Recognition of an arginine-rich site on a TOBE domain-containing protein

A surface crowded with arginine poses a problem for any binder. Each arginine ends in a well-hydrated positive charge but reaches it through a largely nonpolar stalk, so a partner has to deal with both, and must repay the cost of any water it displaces. The site considered here, on a TOBE domain-containing protein from Actinomycetota, mixes such arginines with an aspartate and a small hydrophobic patch. The binder is an antibody Fv. All structures here come from models, and the effects on binding are predicted by evaluating those models, not measured.

Target sequence: MSVEHLGIGEVAQALGVSIDTLRRWERNGRLTFERQGNRRVLRVDELRRLLDDGRPRHVSSAPNHWAGTVVAVHVDGLMAQVELACGDVRVTALMTRDSAEELHLRPGRSATAVVSAAHVTVEVDAPAVAP

Starting design: VH: DVQLQESGPSLVKPSQTLSLTCSVTGDTDSEDTWSWIRKFPGNRLEYMGYVFYGGLTYYNPSLKSRISITRDTSKNQYYLDLNSVTTEDTATYYCANLFKGYWGQGTLVTVSA VL: DIVLTQSPATLSVTPGNSVSLSCRASQSVFSELHWYQQKSHESPRLLIKAATESESGIPSRFSGSGSGTDFTLSINSVETEDFGMYFCQQSLGPLTTFGGGTKLEIK

The predicted pose of the binder on its target:
Amino acid sequence: MSVEHLGIGEVAQALGVSIDTLRRWERNGRLTFERQGNRRVLRVDELRRLLDDGRPRHVSSAPNHWAGTVVAVHVDGLMAQVELACGDVRVTALMTRDSAEELHLRPGRSATAVVSAAHVTVEVDAPAVAP
Amino acid sequence: DVQLQESGPSLVKPSQTLSLTCSVTGDTDSEDTWSWIRKFPGNRLEYMGYVFYGGLTYYNPSLKSRISITRDTSKNQYYLDLNSVTTEDTATYYCANLFKGYWGQGTLVTVSA
Amino acid sequence: DIVLTQSPATLSVTPGNSVSLSCRASQSVFSELHWYQQKSHESPRLLIKAATESESGIPSRFSGSGSGTDFTLSINSVETEDFGMYFCQQSLGPLTTFGGGTKLEIK
């Protein structure tokens, strides 16, 4: 599966900092770039995570909250299948079409997957996504 | 051990283009940025911009309409063009690698009729 | 633009005494603040990078402190070769800016 990457110059532009800042942040362990040849690159989803780190996070008593972004909404009659990117994990939710419309779910929308502890299954030697 | 040397004319007439070359020798990093900075009479320093690999540039917004910074990788040379100069562009011009702290010797350019 | 305000503009000192130079940023630059010395007819010389890190070959009497918006360059026991201009520079960017400088001169 192909994963989109950005060069350090594009990352600097997106973060609103200098290239030298990013090189110093890497030197100091604040940021890690991958290498493609002799050039620093960063996954687009890692850049998104860096941009999101400045937002407040709410503490919740519900055990499983996975913050993410809607990447697809597939409607089939009365039902909607919603896919979220939560970090490197792809989450699929199924709901009514009306519910998806009430939540204004569409690609690019920030959303959080919430799962009761009773519905989480754990397997050892485990098994999840794009844009 | 990196050395930078600015070269170009020391006198430029108003409305002309100021063109300078930075020649770099020594062991460099492919992801270095190469910057131009100028120092005005009165010791004020102004960052002008940089060039990066692939032709990526950044320019000081105050100069954006007049400045061009380019590179020739095969010669390891970096060029400053500043268009439509006035006497207010009289300054000592430096090329630099700011991340590593390397500066050229500087070249004084006087803009005078 | 991130404005760097250096104070004082001129600092007169007798060799052997210690001094502190101030640089204040108009917004946080974290630790992306650097100190340079420039003597007459010379290029700027990097002294302190990232607020506190001495550059290789810089005498130990030079030290930097601060983070965010308030930064200090300290020179313990000033020597005659230390007189000249001192500039702070922020690299957070994308537009790098310099302070107006402090002239260190003999009293």
């Amino acid at each position: 599966m192909s994963v989109e990457h950005l060069g350090i110059g594009e990352v600097a532009q997106a973060l609103g900092v200098s290239i030298d800042t990013l090189r110093r942040w890497e030197r100091n362990g604040r940021l890690t770039f991958e290498r493609q040849g002799n050039r620093r690159v960063l996954r687009v989803d890692e850049l998104r995570r860096l941009l999101d780190d400045g937002r407040p996070r709410h503490v919740s008593s519900a055990p499983n909250h996975w913050a993410g972004t809607v990447v697809a909404v597939h409607v089939d009659g009365l039902m909607a299948q919603v896919e979220l990117a939560c970090g490197d994990v792809r989450v699929t939710a199924l709901m009514t079409r009306d519910s998806a419309e009430e939540l204004h779910l569409r690609p690019g929308r920030s959303a959080t997957a919430v799962v009761s502890a009773a519905h989480v299954t754990v397997e050892v030697d485990a098994p999840a996504v794009a844009p | 051990d990196v050395q930078l040397q600015e070269s170009g004319p020391s006198l430029v007439k108003p409305s002309q283009t100021l063109s300078l070359t930075c020649s770099v020798t020594g062991d460099t990093d492919s992801e270095d940025t190469w910057s131009w900075i100028r120092k005005f009479p009165g010791n004020r320093l102004e960052y002008m911009g940089y060039v990066f690999y692939g032709g990526l540039t950044y320019y000081n917004p105050s100069l954006k309409s007049r400045i061009s910074i380019t590179r020739d990788t095969s010669k390891n040379q970096y060029y400053l063009d500043l268009n439509s100069v006035t006497t207010e562009d009289t300054a000592t011009y430096y090329c630099a690698n700011l991340f590593k702290g390397y500066w050229g010797q500087g070249t004084l350019v006087t803009v005078s009729a | 633009d991130i404005v760097l305000t250096q104070s004082p503009a001129t600092l007169s000192v007798t060799p052997g005494n210690s001094v502190s130079l101030s640089c204040r940023a108009s917004q946080s630059v974290f630790s992306e603040l650097h100190w340079y010395q420039q003597k007459s007819h010379e290029s700027p010389r990097l002294l302190i990078k990232a607020a506190t890190e001495s550059e290789s070959g810089i005498p130990s009497r030079f030290s930097g402190s601060g983070s965010g918006t308030d930064f200090t360059l300290s020179i313990n026991s000033v020597e005659t070769e230390d007189f000249g201009m001192y500039f702070c520079q922020q690299s957070l960017g994308p537009l790098t800016t310099f302070g107006g400088g402090t002239k260190l001169e003999i009293k």

Binder residues are marked HC (heavy chain) or LC (light chain) and are numbered sequentially along each chain, not by an antibody scheme. Residues without a chain label belong to the target. In the starting model, the heavy chain faces I8, G9, I19, D20 and the arginines R23, R24, R27, R39 and R40, while the light chain lies mainly along V17, S18, T21 and R24. Each mutant is made from the running best and compared with it.

Mutant 1. The mutations are Y to W at HC position 50 and E to N at LC position 32. HC Y50 rests against I19, and LC E32 touches T21 and forms a salt bridge with R24. The calculation strongly disfavors the pair, and the starting design stands. No reliable complex emerges, so the new contacts are unknown. Asparagine cannot replace the ion pair, and tryptophan may be too large beside I19, but the two effects cannot be separated.

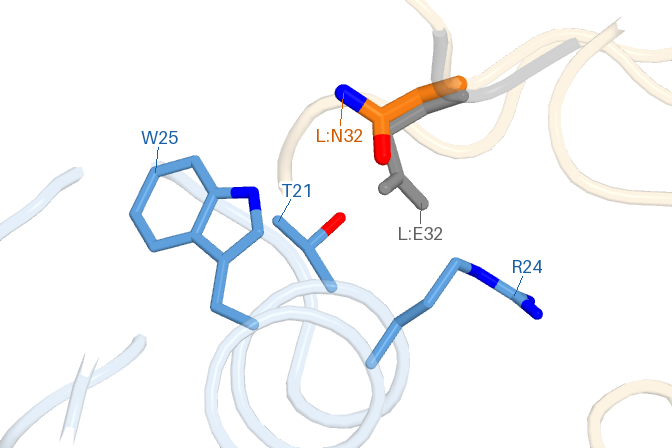
LC E32N with target T21, R24 and W25; in the close-ups the old side chain is gray, the new one orange and the target's residues blue. Throughout, dashed lines are the polar contacts of just the one model drawn; the discussion ignores those that don't recur across predictions.

Mutant 2. Three HC residues change: E to R at position 31, D to E at position 32 and Y to N at position 53. HC E31 lies along R39 and R40, pairs with the charge of R40 and hydrogen-bonds to its backbone. HC D32 pairs with R23, and HC Y53 leans on R39. This is a much poorer predicted binder, with no dependable placement, and it is dropped. The charge reversal is the likeliest cause, since it would bring an arginine up against target arginines.

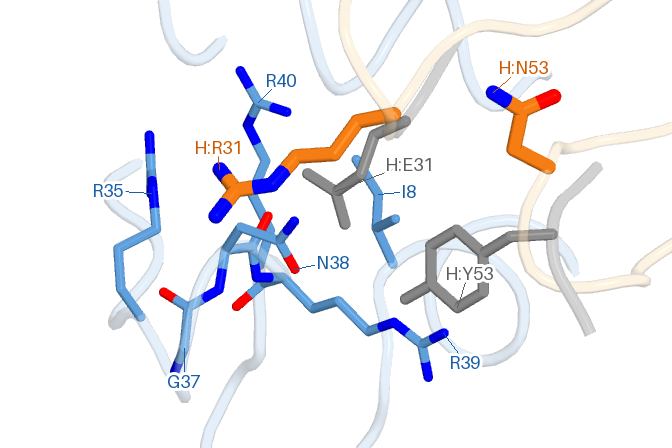
HC E31R and Y53N with target N38, R39 and R40.

Mutant 3. D to S at HC position 32 accompanies Y to E at HC position 53. The aspartate forms a salt bridge with R23, and the tyrosine lies against R39. The modelled interface improves, and this mutant becomes the running best. HC E53 keeps the contact with R39 and adds a salt bridge. HC S32 only grazes R23, but HC K100 no longer sits close to that like charge. Hydrogen bonds also appear from HC S30 to the N38 backbone and from LC E32 to T21. Glutamate plausibly suits R39 because it meets both stalk and charge, though the gain belongs to the two mutations together.

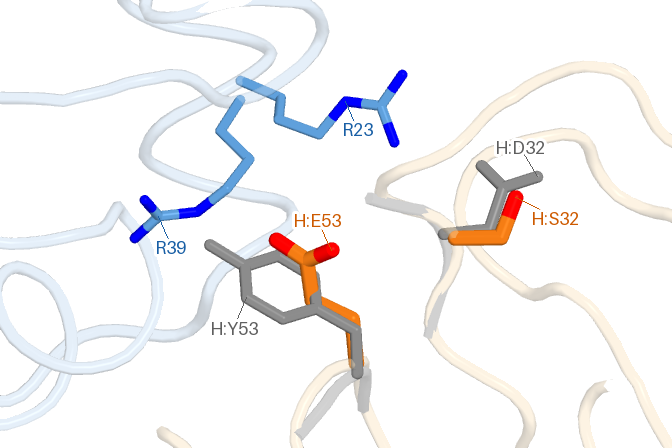
HC Y53E and D32S with target R23 and R39.

Mutant 4. This mutant carries D to W at HC position 29, E to D at HC position 53 and S to E at LC position 28. HC D29 pairs with R23 and HC E53 with R39, while LC S28 has no lasting contact. The combination is predicted to weaken binding greatly and is not kept. The model cannot settle on a complex. One acid facing an arginine is gone and another is shortened, which may explain the loss.

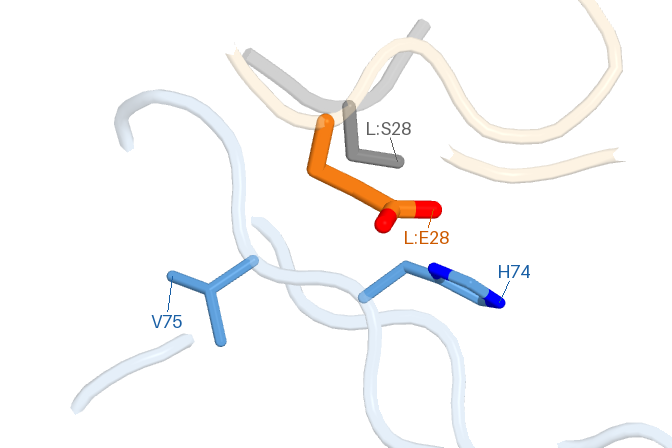
LC S28E with target H74 and V75.

Mutant 5. E to K at HC position 53 is combined with L to A at LC position 92. The glutamate is the partner of R39, and the leucine's backbone hydrogen-bonds to S18 and T21. These mutations are predicted to be very harmful, so mutant 3 stays. No trustworthy binding mode is found. Alanine could in principle keep the backbone bonds, so suspicion falls mainly on the lysine, which would face the like charge of R39.

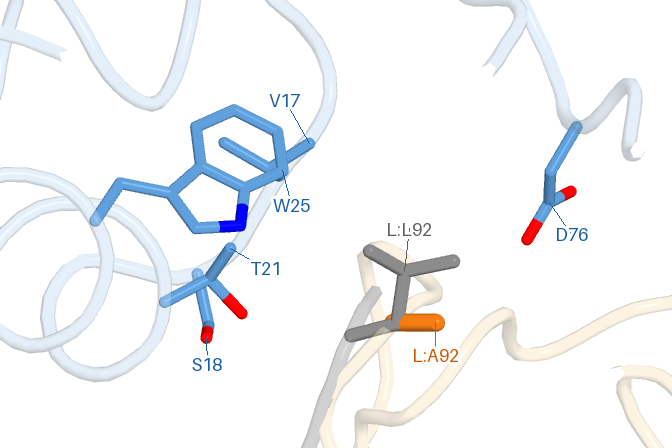
LC L92A with target V17, S18, T21 and W25.

Mutant 6. The mutations are F to W at HC position 52 and P to I at LC position 94. HC F52 covers the hydrophobic patch of I8, G9 and I19, and LC P94 touches V17. The modelled interface deteriorates, and neither is retained. HC W52 covers the same patch, while LC I94 extends to Q13 and G16 and makes a backbone hydrogen bond with the latter. However, HC E53 loses its salt bridge with R39, and LC L92 its bond to T21. The added bulk may gain contact at the expense of polar geometry.

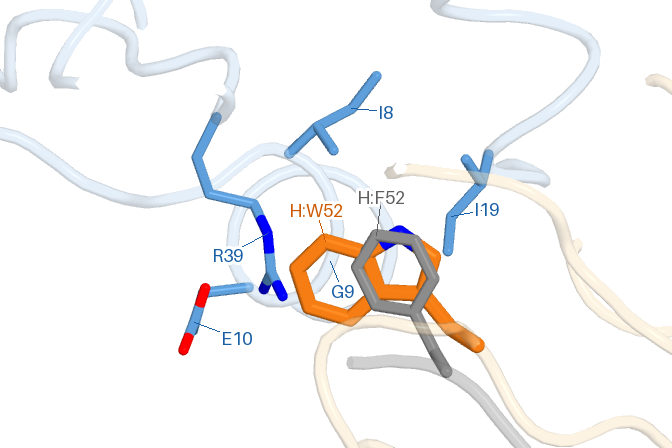
HC F52W with target I8, G9, I19 and R39.

Mutant 7. Here F to M at HC position 52 joins G to S at LC position 93. The phenylalanine spans I8, G9 and I19, and the glycine just brushes G16, V17 and S18. The result is a poorer predicted binder and is set aside. LC S93 remains as marginal as the glycine, but HC M52 reaches only I19, and the salt bridge to R39 again disappears. A flexible chain probably covers this patch less well than a flat ring.

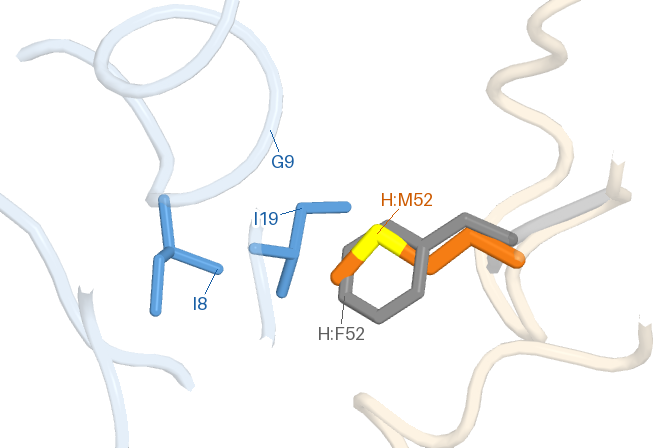
HC F52M with target I8, G9 and I19.

Mutant 8. The changes are T to D at HC position 33, E to N at HC position 53 and E to Q at LC position 32. HC T33 contacts I19, and the glutamates pair with R39 and R24 respectively. Predicted binding is far weaker, so the running best is unchanged. The binder shifts on the target. HC D33 pairs with R23, but HC D29 ceases to, and HC N53 loses steady contact. LC Q32 hydrogen-bonds to D20 and T21 but cannot form an ion pair with R24. Neutral amides appear to be poor substitutes for these acids, even with new hydrogen bonds to Q13 elsewhere.

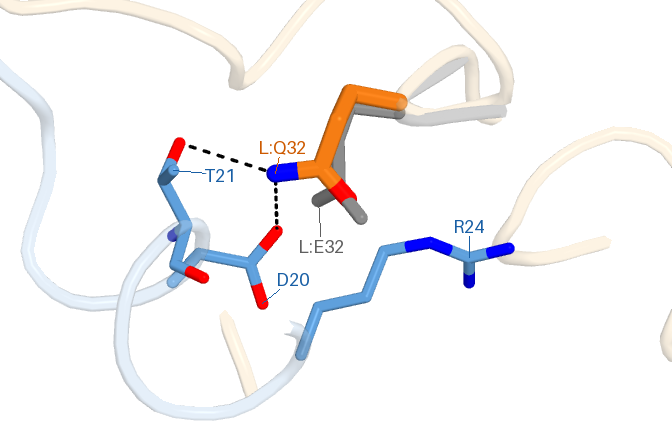
LC E32Q with target D20, T21 and R24.

Mutant 9. E to S at HC position 31 is paired with F to Y at HC position 52. The glutamate engages R39 and R40, with a backbone bond to R23, and the phenylalanine sits on the hydrophobic patch. The calculation heavily disfavors this mutant, which is discarded. It yields no credible complex. Serine lacks the reach and charge to pair with R40, and tyrosine would bring a hydroxyl to a nonpolar surface, so either could be responsible.

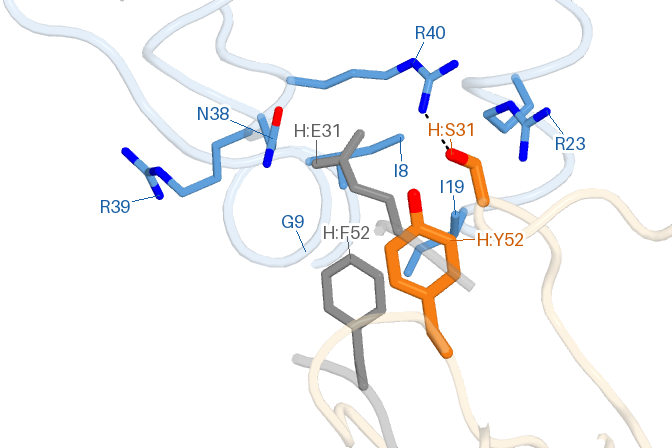
HC E31S and F52Y with target I8, G9, I19, R23, R39 and R40.

Mutant 10. F to Y at HC position 52 now comes with L to F at HC position 56. Both original residues touch G9, and HC F52 also touches I8 and I19. The modelled interface deteriorates sharply, leaving mutant 3 in place. HC F56 still meets G9, but HC Y52 does not. The salt bridge to R39 is lost, as are the hydrogen bonds from HC S30 to N38 and from LC E32 to T21. Two enlarged side chains may crowd this loop and displace neighboring HC E53.

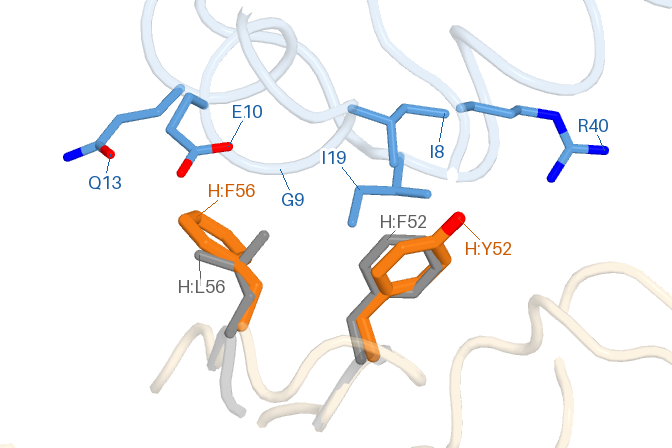
HC F52Y and L56F with target I8, G9, Q13 and I19.

Mutant 11. Two LC residues change: F to L at position 30 and S to L at position 91. LC F30 has no persistent contact, and LC S91 binds S18 and T21 through its backbone. The pair is predicted to be harmful and is not adopted. LC L30 skims W25 and R30, while LC L91 keeps the backbone bonds and adds one to R24. HC T33 gains a hydrogen bond to D20, and LC E32 loses one to T21. These contacts do not explain the decline.

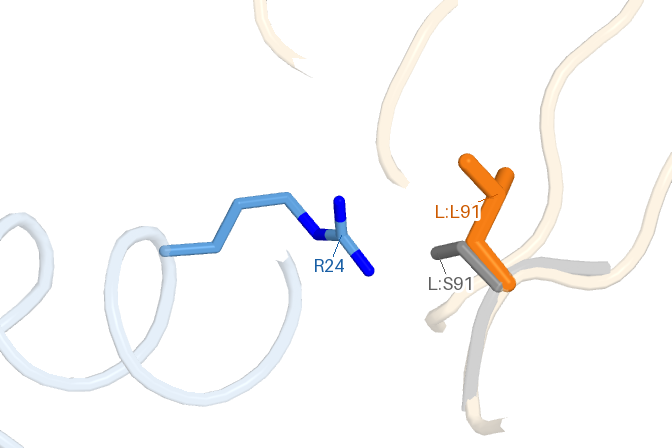
LC S91L with target R24.

Mutant 12. The mutations are T to V at HC position 33 and E back to Y at HC position 53. The threonine lies against I19, and the glutamate pairs with R39. This is a far poorer predicted binder, with no reliable placement, and it is not carried forward. The starting design accommodates HC Y53, so tyrosine alone seems an insufficient explanation. It may matter that HC D32 is now absent too, or that valine removes a hydroxyl that bonds to D20 in some models.

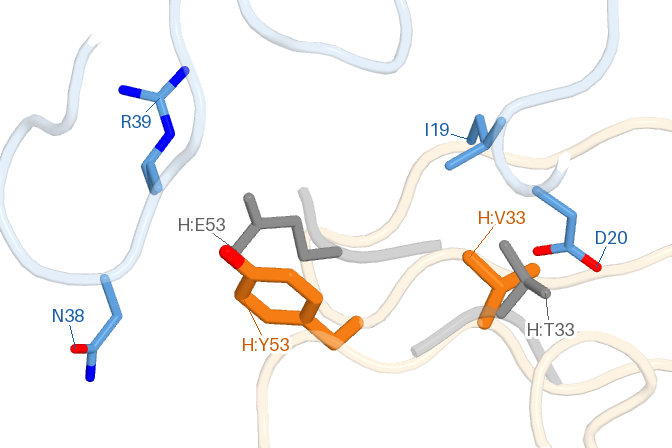
HC E53Y and T33V with target I19, D20, N38 and R39.

Mutant 13. S to P at HC position 30 comes with F to I at LC position 30 and G to V at LC position 93. HC S30 hydrogen-bonds to the N38 backbone, LC F30 has no steady partner, and LC G93 lightly touches G16, V17 and S18. The calculation favors this mutant, making it the running best. HC P30 rests against N38 and R39, LC I30 brushes W25 and R30, and LC V93 stays marginal. LC E32 loses its hydrogen bond to T21. Proline and valine may help by stiffening their loops, but no single mutation can be credited.

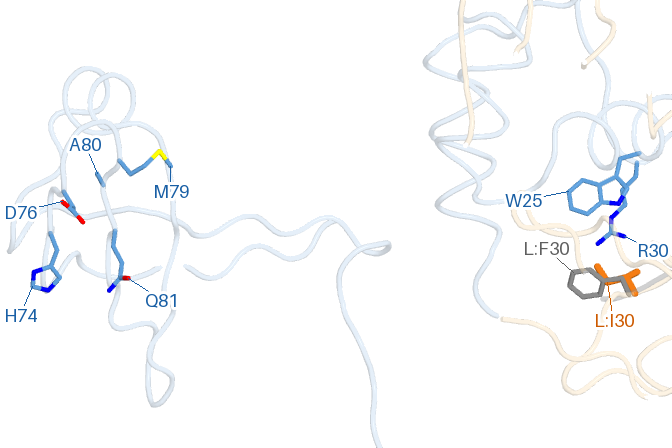
LC F30I with target W25, R30 and M79.

Mutant 14. S returns to D at HC position 32, alongside K to T at LC position 49. The serine grazes R23, and the lysine, a framework residue, sits near the like charge of R27. The pair is predicted to be harmless but of no clear benefit, so mutant 13 remains. LC T49 removes that close approach of charges, and HC D32 regains its salt bridge with R23. Yet HC K100 again approaches R23, and HC P30 leaves N38. The gains and losses may simply cancel.

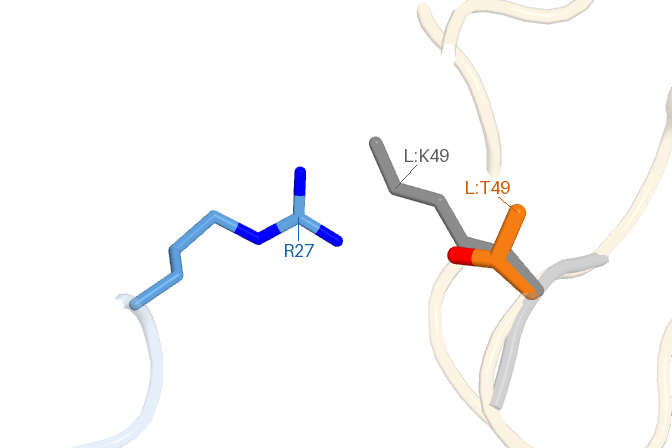
LC K49T with target R27.

Mutant 15. The changes are E to S at HC position 53, H to K at LC position 34 and S to V at LC position 91. HC E53 pairs with R39, LC H34 just reaches R24, and the backbone of LC S91 bonds to S18 and T21. The calculation disfavors the set by a wide margin, and it is dropped. No dependable complex forms in the model. Removing an acid from one arginine while placing a lysine near another offers a plausible electrostatic explanation.

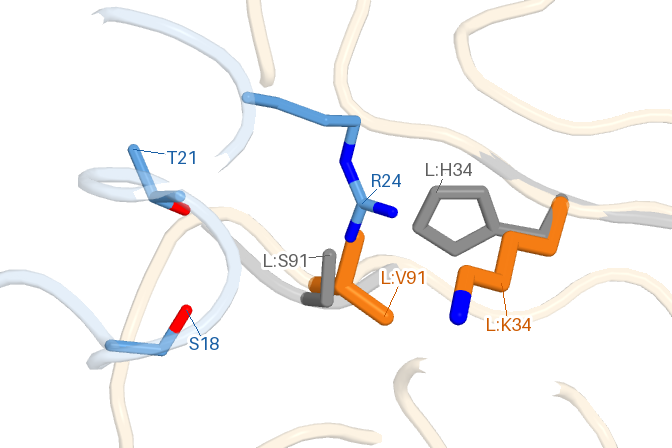
LC S91V and H34K with target S18, T21 and R24.

Mutant 16. Y to G at HC position 58 is combined with T to K at LC position 96. Neither original residue holds a steady contact with the target. The pair is predicted to strengthen binding and becomes the running best. LC K96 forms a salt bridge with D20, while HC G58 remains out of contact. HC Y50 leaves I19, and HC F99 gives up a backbone hydrogen bond to D20. The lysine probably helps by supplying a partner for this acidic residue, though removing the tyrosine ring may also contribute.

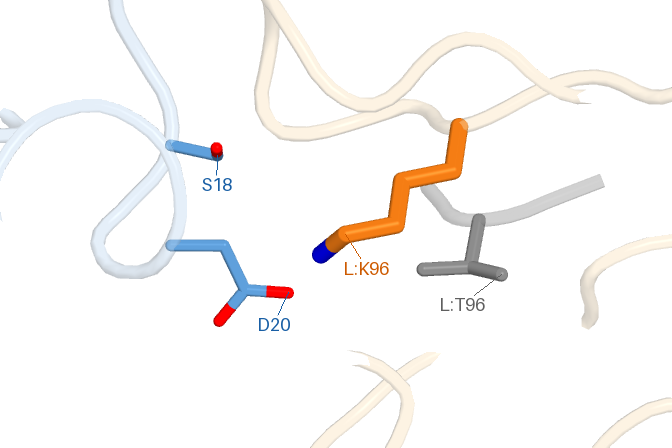
LC T96K with target S18 and D20.

Mutant 17. This mutant has F to Y at HC position 52, E to P at LC position 32 and P to I at LC position 94. HC F52 covers the hydrophobic patch, LC E32 touches T21 and pairs with R24, and LC P94 lies against V17 and S18. Predicted binding weakens greatly, and the running best holds. The model finds no convincing placement. Proline removes the charge facing R24 and could distort its loop, while HC Y52 has appeared only in strongly disfavored mutants, though never alone.

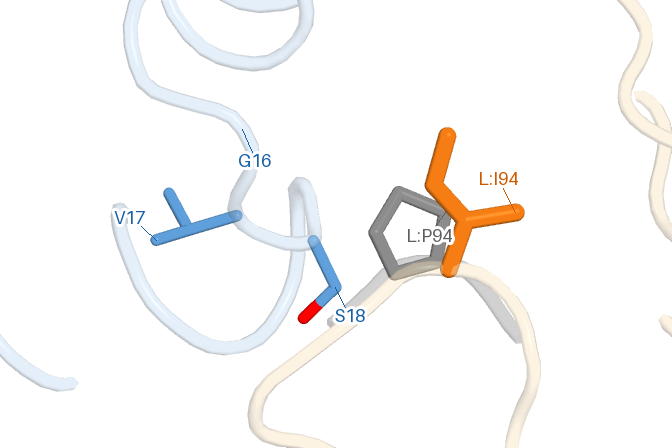
LC P94I with target G16, V17 and S18.

The best design overall is mutant 16, which carries HC S30P, D32S, Y53E and Y58G with LC F30I, G93V and T96K. It is a far better predicted binder than the starting design, although confidence in its modelled interface is only moderate.

Final design: VH: DVQLQESGPSLVKPSQTLSLTCSVTGDTDPESTWSWIRKFPGNRLEYMGYVFEGGLTGYNPSLKSRISITRDTSKNQYYLDLNSVTTEDTATYYCANLFKGYWGQGTLVTVSA VL: DIVLTQSPATLSVTPGNSVSLSCRASQSVISELHWYQQKSHESPRLLIKAATESESGIPSRFSGSGSGTDFTLSINSVETEDFGMYFCQQSLVPLKTFGGGTKLEIK

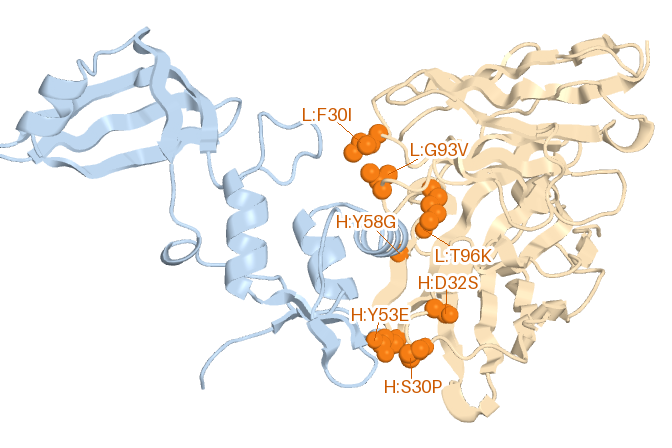
The final complex, with the target pale blue, the binder pale orange and the side chains that differ from the start shown as orange spheres.

For this target, the predictions favor charges matched to individual partners. Acids at HC 29, HC 31, HC 53 and LC 32 meet R23, R40, R39 and R24 respectively, with glutamate preferred at the last three. A further acid at HC 32 appears dispensable. Lysine at LC 96 supplies the opposite charge for D20.

Between these ion pairs, the favored design keeps phenylalanine at HC 52 over I8, G9 and I19, leucine at HC 56 against G9 and Q13, and proline at HC 30 against N38 and R39. HC F99, never varied, lies across D20, R23, R24 and R27. The backbone of LC 91 and LC 92 holds S18 and T21, with LC P94 beside V17 and S18.

The calculations argue against removing or reversing the retained acidic charges, against adding basic residues beside the arginines, and against bulkier or more flexible replacements for HC F52. Because every mutant combines mutations, these preferences for single positions are inferences from the overall pattern.